The target is a PIN domain-containing protein from Archaea, and the sequence used may cover only one domain of it.

Target sequence: MGMVMSSQAYIIDPTVLLLYFIGNEDAKTVVENIIEEHAYGYILEPMLVELFQKMVEYFGYTVASSRLEAIKNSNIRLINVDFELIRDAGRIKASNPSMPMVYAYMIALAKKFNATIVTADTRFRVSNINIKIEYINIE

The binder was a 117-residue nanobody (VHH), numbered sequentially along its chain rather than by an antibody scheme.

Starting design: EVQLVESGGGLVQPGGSLRLSCAASGGTLSNSLVGWFRQAPGKEREFVAAIYPARGYTAYADSVKGRFTISADNSKNTAYLQMNSLKPEDTAVYYCAKDLLESATDWGQGTLVTVSS

Computed backbone of the complex, before any changes:
């Protein structure tokens, strides 16, 4: 019996799922590792609103609904906002007032789950907080 | 204010070719994910192709792979869709869109492509 490697954990920005659905290879690698249980994947559930809006805009309601159902039935964990998460994200935003609220939530989740944020949004940068961010590079 | 203007649509016989253009003003195409979409009468809009012009990243819907080619000319701030081996099923209004990964996507008004004998 060999050494068991701990699985990597990701906080998934919806931009990564959008890239996955248009066929980006790096996004496919991340998403498929999660689906195949080689990594953990978490999404803040309210962020699915923006993903669904984009999927309807680009692929139409029928395809968008099917893909949202597939995400719901996958290994991706959907995380609800609770008061502990609000407090943690609020402390981060209090120290970084110009930070978008959604970034503060993702950072709080990354700390909670000891996870890496994966995103295609290169403007998501934090210089004063010790967290890992992996970028899906389309540039 | 970003404006996207599509052109190049028209009537073409099955097996023919067309090249669509998407000229941008008020914003730069090279630093964004740009896409072509189409909507046939009575159907929902569907994805056709995307390009990130600064890096040449491209993606295509399965229904158009091998027949359509997306490209860009950064000096003209214009994206192109070369459509070859056209089929009646390609009949649609084709839309260009900019900033596909951003919270707000900019859309053109569309250009009609009709593939018919």
């Amino acid at each position: 019996m060999g050494m068991v490697m701990s699985s990597q954990a990701y906080i998934i920005d919806p931009t990564v799922l959008l890239l996955y659905f248009i066929g980006n290879e790096d996004a496919k690698t991340v998403v498929e590792n999660i689906i195949e249980e080689h990594a953990y994947g978490y999404i803040l559930e309210p962020m699915l609103v923006e993903l669904f809006q984009k999927m309807v805009e680009y692929f139409g309601y029928t395809v968008a609904s099917s893909r949202l159902e597939a995400i719901k039935n996958s290994n991706i964990r959907l995380i609800n906002v609770d008061f502990e998460l609000i407090r943690d994200a609020g402390r981060i935003k209090a120290s970084n007032p110009s930070m978008p609220m959604v970034y503060a939530y993702m950072i709080a989740l990354a700390k909670k789950f000891n996870a890496t944020i994966v995103t295609a949004d290169t403007r998501f940068r934090v210089s004063n907080i010790n967290i890992k961010i992996e970028y899906i590079n389309i540039e | 204010e970003v404006q996207l203007v599509e052109s190049g649509g028209g009537l073409v016989q099955p097996g023919g070719s067309l090249r669509l253009s998407c000229a941008a003003s008020g914003g730069t195409l090279s630093n964004s994910l740009v896409g072509w979409f189409r909507q046939a009468p009575g159907k929902e809009r569907e994805f056709v192709a995307a390009i990130y012009p600064a890096r040449g990243y491209t993606a295509y819907a399965d229904s158009v792979k091998g027949r359509f080619t997306i490209s860009a000319d950064n000096s003209k701030n214009t994206a192109y869709l070369q459509m070859n081996s056209l089929k009646p099923e390609d009949t649609a209004v084709y839309y260009c869109a900019k900033d596909l990964l951003e919270s707000a996507t900019d859309w053109g008004q569309g250009t009609l492509v009709t593939v018919s004998s």

The site on the target comprised helical stretches around Leu18 to Ile22 and Gln53 to Thr62, with loop residues including Asn24, Arg123 and the C-terminal Ile138 and Glu139. The binder's framework and CDR3 met the region around target Tyr58, while CDR2 lay against the C-terminus. All structures and binding changes described here were computed, and none was measured in the lab.

## Round 1: R55E/L100E/S103G

Against the target, R55E/L100E/S103G made for a far worse predicted binder. The variant could not be placed reliably. In the starting design, binder Arg55 had lain against target Ile138 and Glu139, Leu100 against Tyr58, and the backbone of Ser103 had hydrogen-bonded to Lys54. Acids beside Glu139 and an aromatic ring, or a floppier CDR3, could each have been responsible.

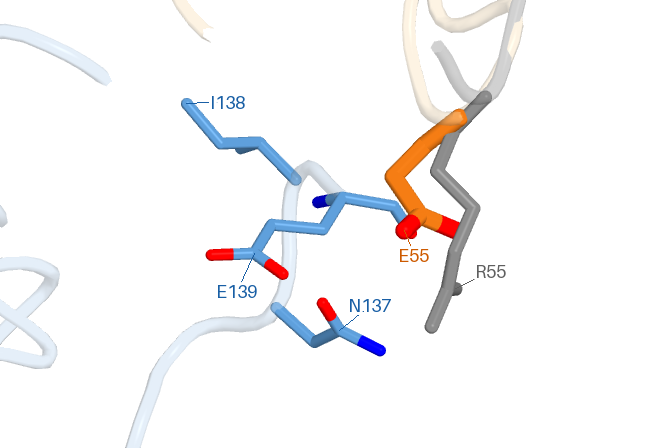
R55E laid onto the earlier pose near target Asn137, Ile138 and Glu139, with the old side chain gray, the new one orange and target residues blue. Only one of the repeated predictions is pictured each time, with dashes for its possible hydrogen bonds; the description keeps to bonds found in a majority of the models.

## Round 2: S103P

When S103P was made, predicted binding went up. This CDR3 position kept its backbone hydrogen bond to target Lys54, so the contacts did not explain the gain. Proline may have stiffened the loop in a shape suited to that bond. The variant became the baseline.

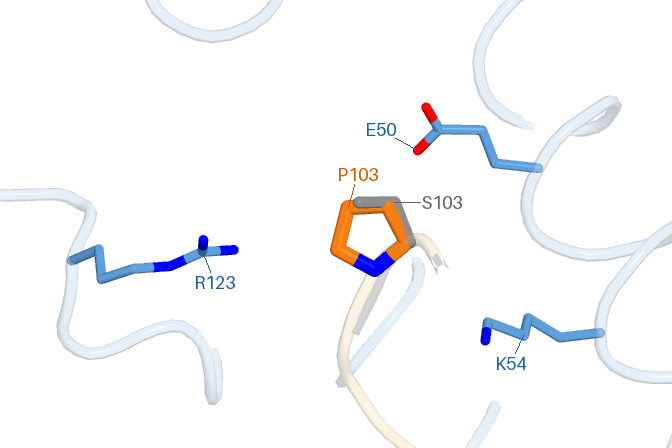
S103P with target Glu50, Lys54 and Arg123.

## Round 3: A104E

The A104E variant was predicted to keep about the affinity of the baseline. Alanine and glutamate at this CDR3 position both only grazed target Lys54, and no salt bridge formed despite the opposite charges. The replacement was not kept in this round.

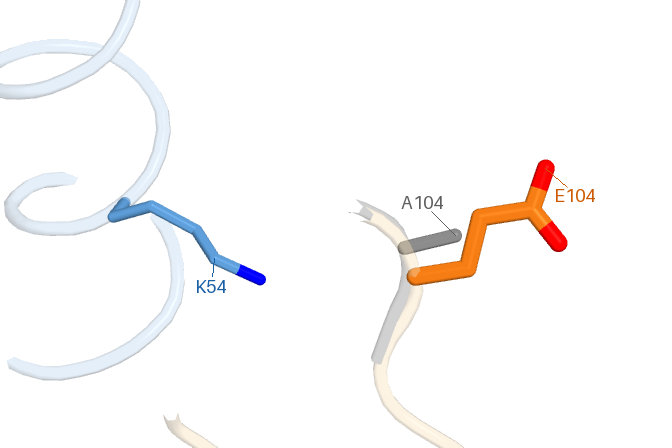
A104E beside target Lys54.

## Round 4: E102R/A104T/T105V

With E102R/A104T/T105V, the modelled hold on the target loosened sharply. No dependable complex emerged. Binder Glu102 had formed a salt bridge with target Arg123, which an arginine would be expected to repel. Binder Thr105 had hydrogen-bonded to target Lys54 and Tyr58, and valine has a similar shape but no hydroxyl. These effects could not be separated, and the baseline stood.

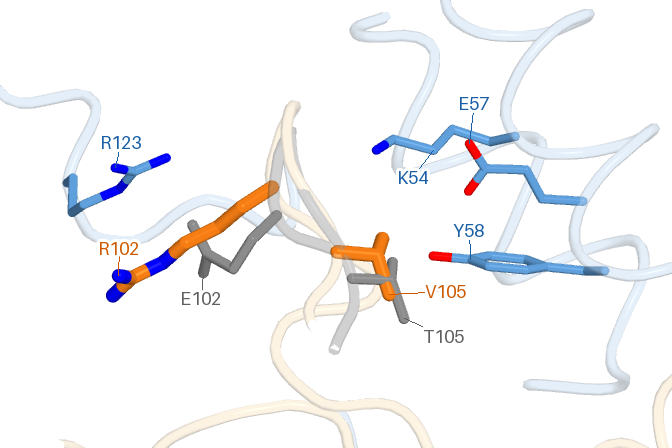
E102R and T105V with target Lys54, Glu57, Tyr58 and Arg123.

## Round 5: D99Q/L100F/T105G

The D99Q/L100F/T105G variant showed much poorer predicted binding. Its position on the target was uncertain. All three replacements lay in CDR3 near target Tyr58, which Asp99 had brushed and Leu100 and Thr105 had pressed against. Adding a ring at 100 while removing the side chain at 105 may have spoiled that fit.

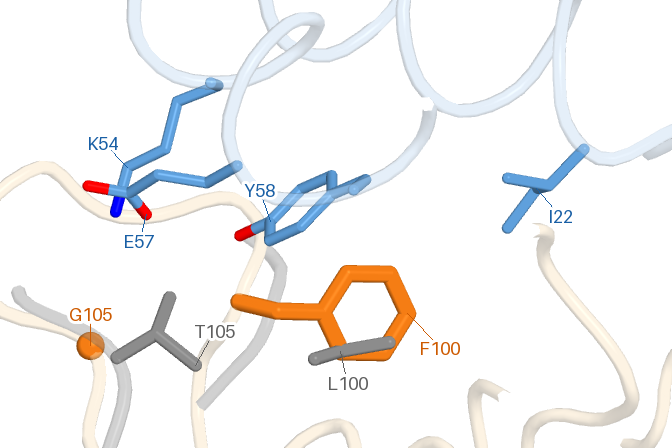
L100F and T105G with target Ile22, Lys54, Glu57 and Tyr58.

## Round 6: R55H/L100Y/P103I

R55H/L100Y/P103I made for a far weaker binder in the prediction. The complex was too uncertain to read contacts from. The replacements shortened the CDR2 side chain beside target Ile138 and Glu139, put a bulky ring next to target Tyr58 and removed the CDR3 proline. None could be singled out, and none was kept.

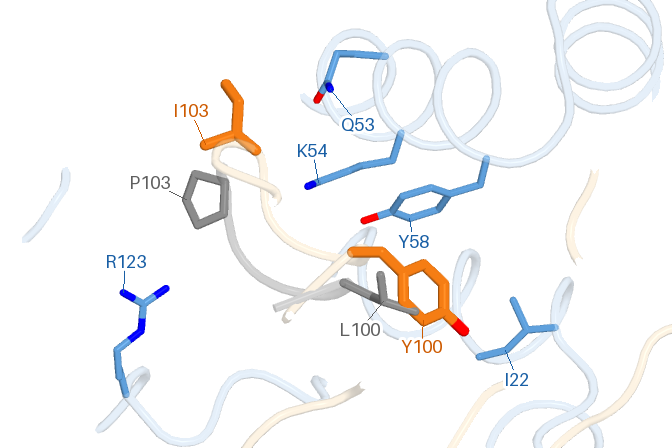
P103I and L100Y laid onto the earlier pose near target Ile22, Lys54, Tyr58 and Arg123.

## Round 7: A54S/Y57F/A104E

Once A54S/Y57F/A104E was introduced, computed binding rose. Binder Tyr57 in CDR2 had touched target Asn24 and Ile138, whereas Phe57 also reached Ile22 and Glu139. Binder Ala59 settled against Ile22 too, although Arg55 lost its contact with Glu139.

Dropping the hydroxyl plausibly let the ring sit better between the target's isoleucines. Ser54 made no lasting contact and A104E had been neutral alone, which pointed to Y57F without isolating it. All three replacements entered the baseline.

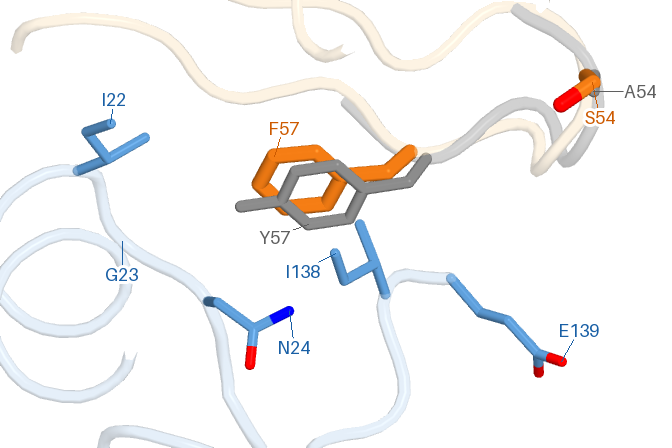
Y57F and A54S with target Ile22, Asn24, Ile138 and Glu139.

## Round 8: L100M

The L100M variant was expected to match the baseline's affinity, or nearly so. Like leucine, methionine lay against target Tyr58 and kept the backbone hydrogen bond to it, though binder Ala59 slipped off target Ile22. A flexible, nonpolar chain of similar size appeared to do the same job. Leu100 was retained.

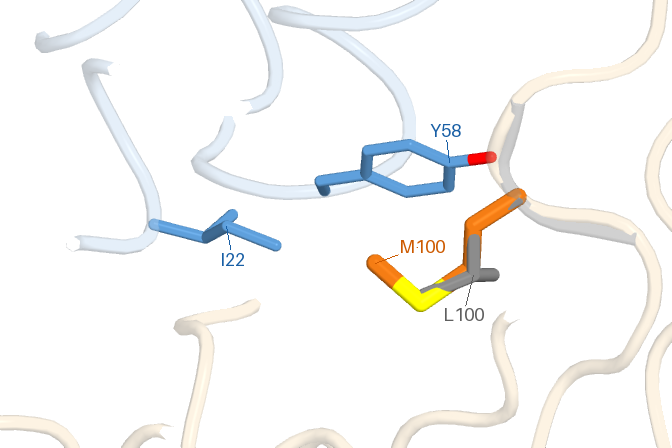
L100M with target Ile22 and Tyr58.

## Round 9: L100Y

With L100Y, the predicted grip on the target became far looser. No trustworthy arrangement remained to replace leucine's contacts with target Tyr58. Since methionine had been tolerated, the large, rigid ring probably did not fit. This replacement alone might have accounted for the loss in round 6.

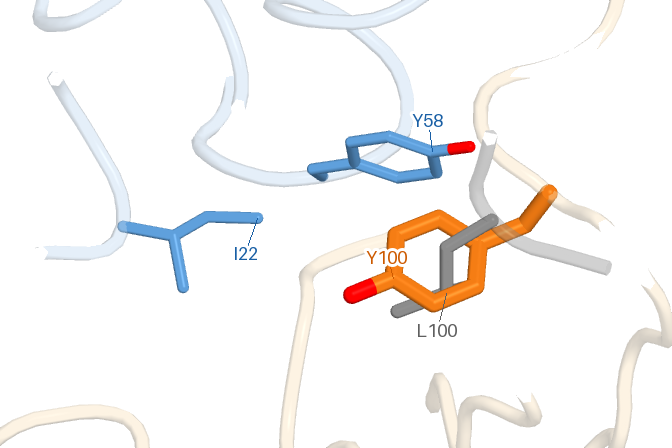
L100Y with target Ile22 and Tyr58.

## Round 10: E104P

The E104P variant showed far poorer modelled binding. Binder Glu104 had only skimmed target Lys54, but the damage spread to its neighbours. Pro103 lost its backbone hydrogen bond to Lys54, and Glu102 came close to the like-charged target Asp121. Binder Ala59 also left target Ile22. As alanine and glutamate had both been acceptable, a second consecutive proline probably distorted CDR3.

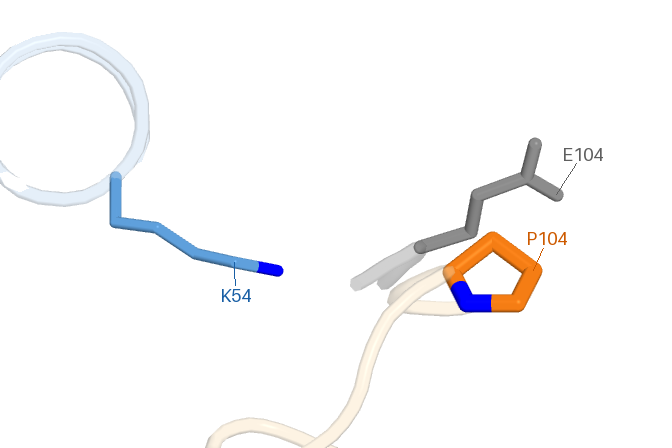
E104P near target Lys54.

## Round 11: T105L

Against this target, T105L gave a much worse predicted binder. The variant found no convincing placement. Threonine at this CDR3 position had hydrogen-bonded to target Lys54 and Tyr58 while resting on Tyr58. Leucine lacks the hydroxyl and needs more room, and either could have mattered.

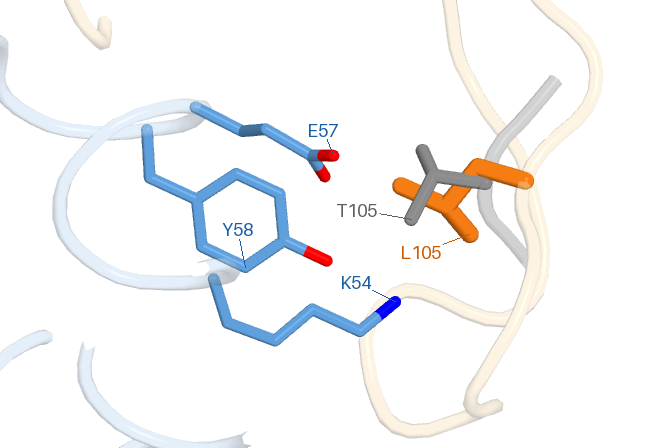
T105L with target Lys54, Glu57 and Tyr58.

## Round 12: F57R

When F57R was made, predicted binding fell steeply. Arginine formed a salt bridge with target Asp26 and a hydrogen bond to the backbone of Asn137, but gave up the ring's contacts with Ile22, Asn24, Ile138 and Glu139. Binder Arg55 left target Ile138 for a salt bridge with Glu139, which binder Tyr52 also touched. Exposed charge pairs compete with water, and here they apparently could not repay the lost nonpolar contact.

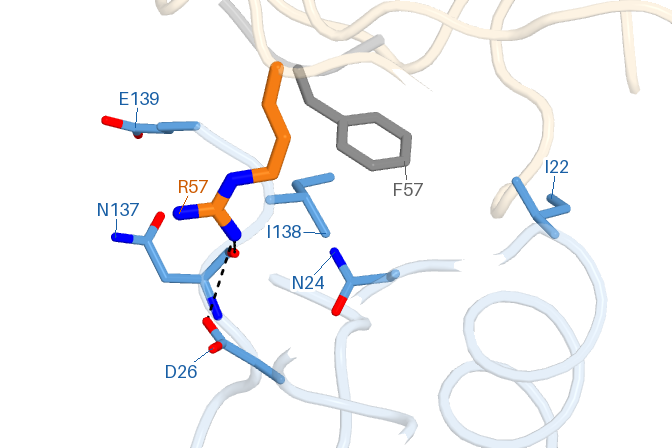
F57R with target Ile22, Asn24, Asp26, Asn137, Ile138 and Glu139.

## Round 13: F57Y/T58R/E102A

The F57Y/T58R/E102A variant was predicted to lose a great deal of affinity. Binder Tyr57 touched only target Asn24, and binder residue 58 stayed clear of the target as either threonine or arginine. Ala102 kept the backbone bond to target Lys54 but lost the salt bridge with Arg123. Binder Leu101 gained target Thr15, while Ala59 and Glu44 lost close contact with Ile22 and Thr62, respectively. Both the restored hydroxyl and the missing charge were plausible causes.

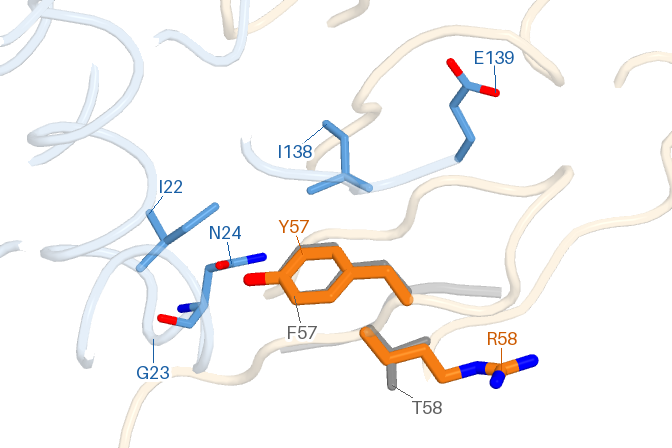
F57Y and T58R with target Ile22, Asn24, Ile138 and Glu139.

## Round 14: Y52A/L100F/L101R

With Y52A/L100F/L101R, the computed hold slackened greatly. The binder's location could not be pinned down. Its Tyr52 had covered target Ile138, Leu100 had met Tyr58, and Leu101 had nestled against Leu18 and Leu19. Removing one ring, adding another and pushing a charge into a leucine patch could each have hurt.

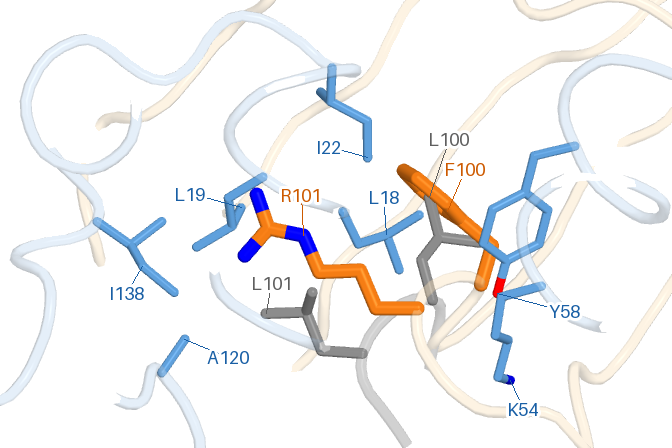
L101R and L100F laid onto the earlier pose near target Leu18, Leu19, Ile22 and Tyr58.

## Round 15: T105D

The T105D variant showed much weaker predicted binding. It yielded no reliable complex, even though aspartate might have paired with target Lys54. Aspartate cannot donate a hydrogen bond as threonine does, and it offers Tyr58 little nonpolar surface. Together with T105L, this suggested a need for a small, uncharged, hydroxyl-bearing side chain.

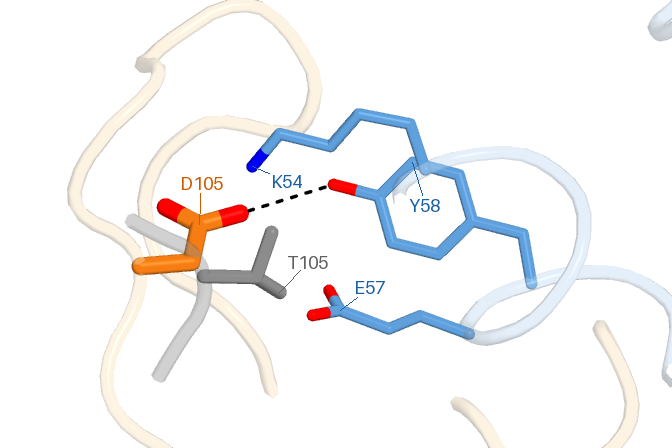
T105D with target Lys54, Glu57 and Tyr58.

## Round 16: A50V

A50V made for an essentially unchanged binder in the prediction. In CDR2, alanine had just reached target Ile22, and valine made fuller contact with it. The extra contact brought no clear benefit, so the baseline kept Ala50.

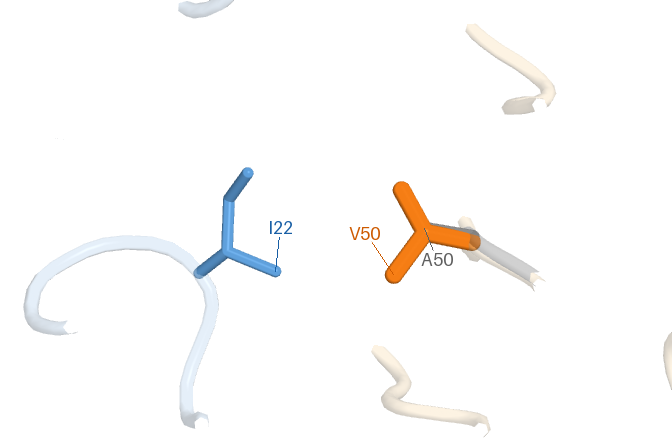
A50V beside target Ile22.

## Round 17: L100V

When L100V was made, modelled binding dropped sharply. Valine still touched target Tyr58 but lost the backbone hydrogen bond to it. In the framework, Arg45 lost its bond to the backbone of target Glu57, and Glu44 no longer lay snugly on Thr62. Shorter than leucine or methionine and branched next to the backbone, valine may have shifted how the whole binder sat.

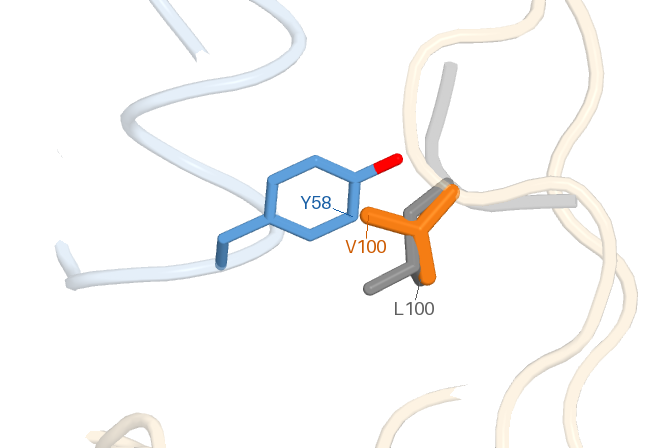
L100V beside target Tyr58.

## Round 18: L101V

The L101V variant was predicted to lose affinity. Valine kept target Leu19 but exchanged Leu18 for Thr15. Binder Pro103 met target Arg123, Glu102 approached the like-charged Asp121, and Glu44 and Phe57 lost close contact with Thr62 and Glu139, respectively. The shorter side chain seemed unable to span the leucine patch, and it was not kept.

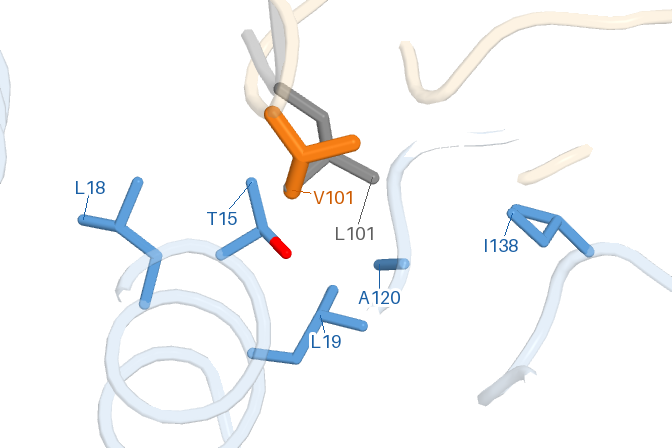
L101V with target Thr15, Leu18, Leu19, Ala120 and Ile138.

## The resulting design

The best design overall was the round 7 baseline, carrying A54S/Y57F/S103P/A104E. It was predicted to bind far better than the starting design, and its interface was modelled with confidence.

Final design: EVQLVESGGGLVQPGGSLRLSCAASGGTLSNSLVGWFRQAPGKEREFVAAIYPSRGFTAYADSVKGRFTISADNSKNTAYLQMNSLKPEDTAVYYCAKDLLEPETDWGQGTLVTVSS

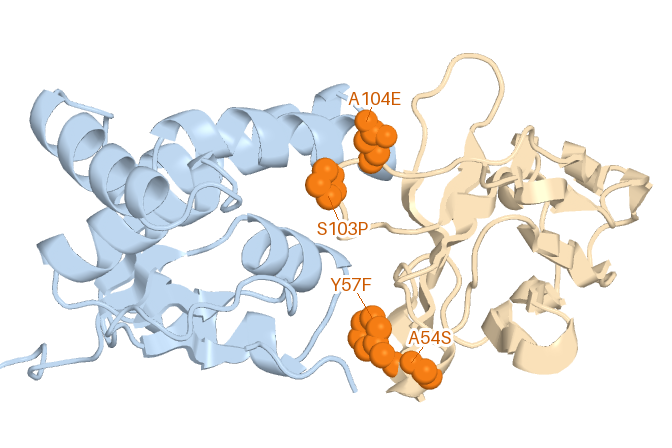
The whole final complex, with the target pale blue, the binder pale orange and side chains that differ from the start as orange spheres.

## What the target wanted

The predictions favored a close fit around target Tyr58. Binder position 100 needed a medium-sized, flexible, nonpolar side chain, leucine or methionine, and position 105 did best with threonine, which also bonded to target Lys54. Framework residues Phe37, Glu44, Arg45, Phe47 and Trp107 held the stretch from target Glu57 to Thr62, but were never varied.

Elsewhere, the models preferred binder Leu101 against target Leu18 and Leu19, proline at 103, and Phe57 spanning target Ile22 and Ile138. Binder Glu102, paired with target Arg123, and Tyr52 and Arg55, on Ile138, looked worth keeping, though none was changed alone. There was some latitude for valine at 50 and for alanine or glutamate at 104.

The predictions argued against tyrosine or valine at 100, a shorter side chain at 101, proline at 104, leucine or aspartate at 105, and trading the ring at 57 for salt bridges.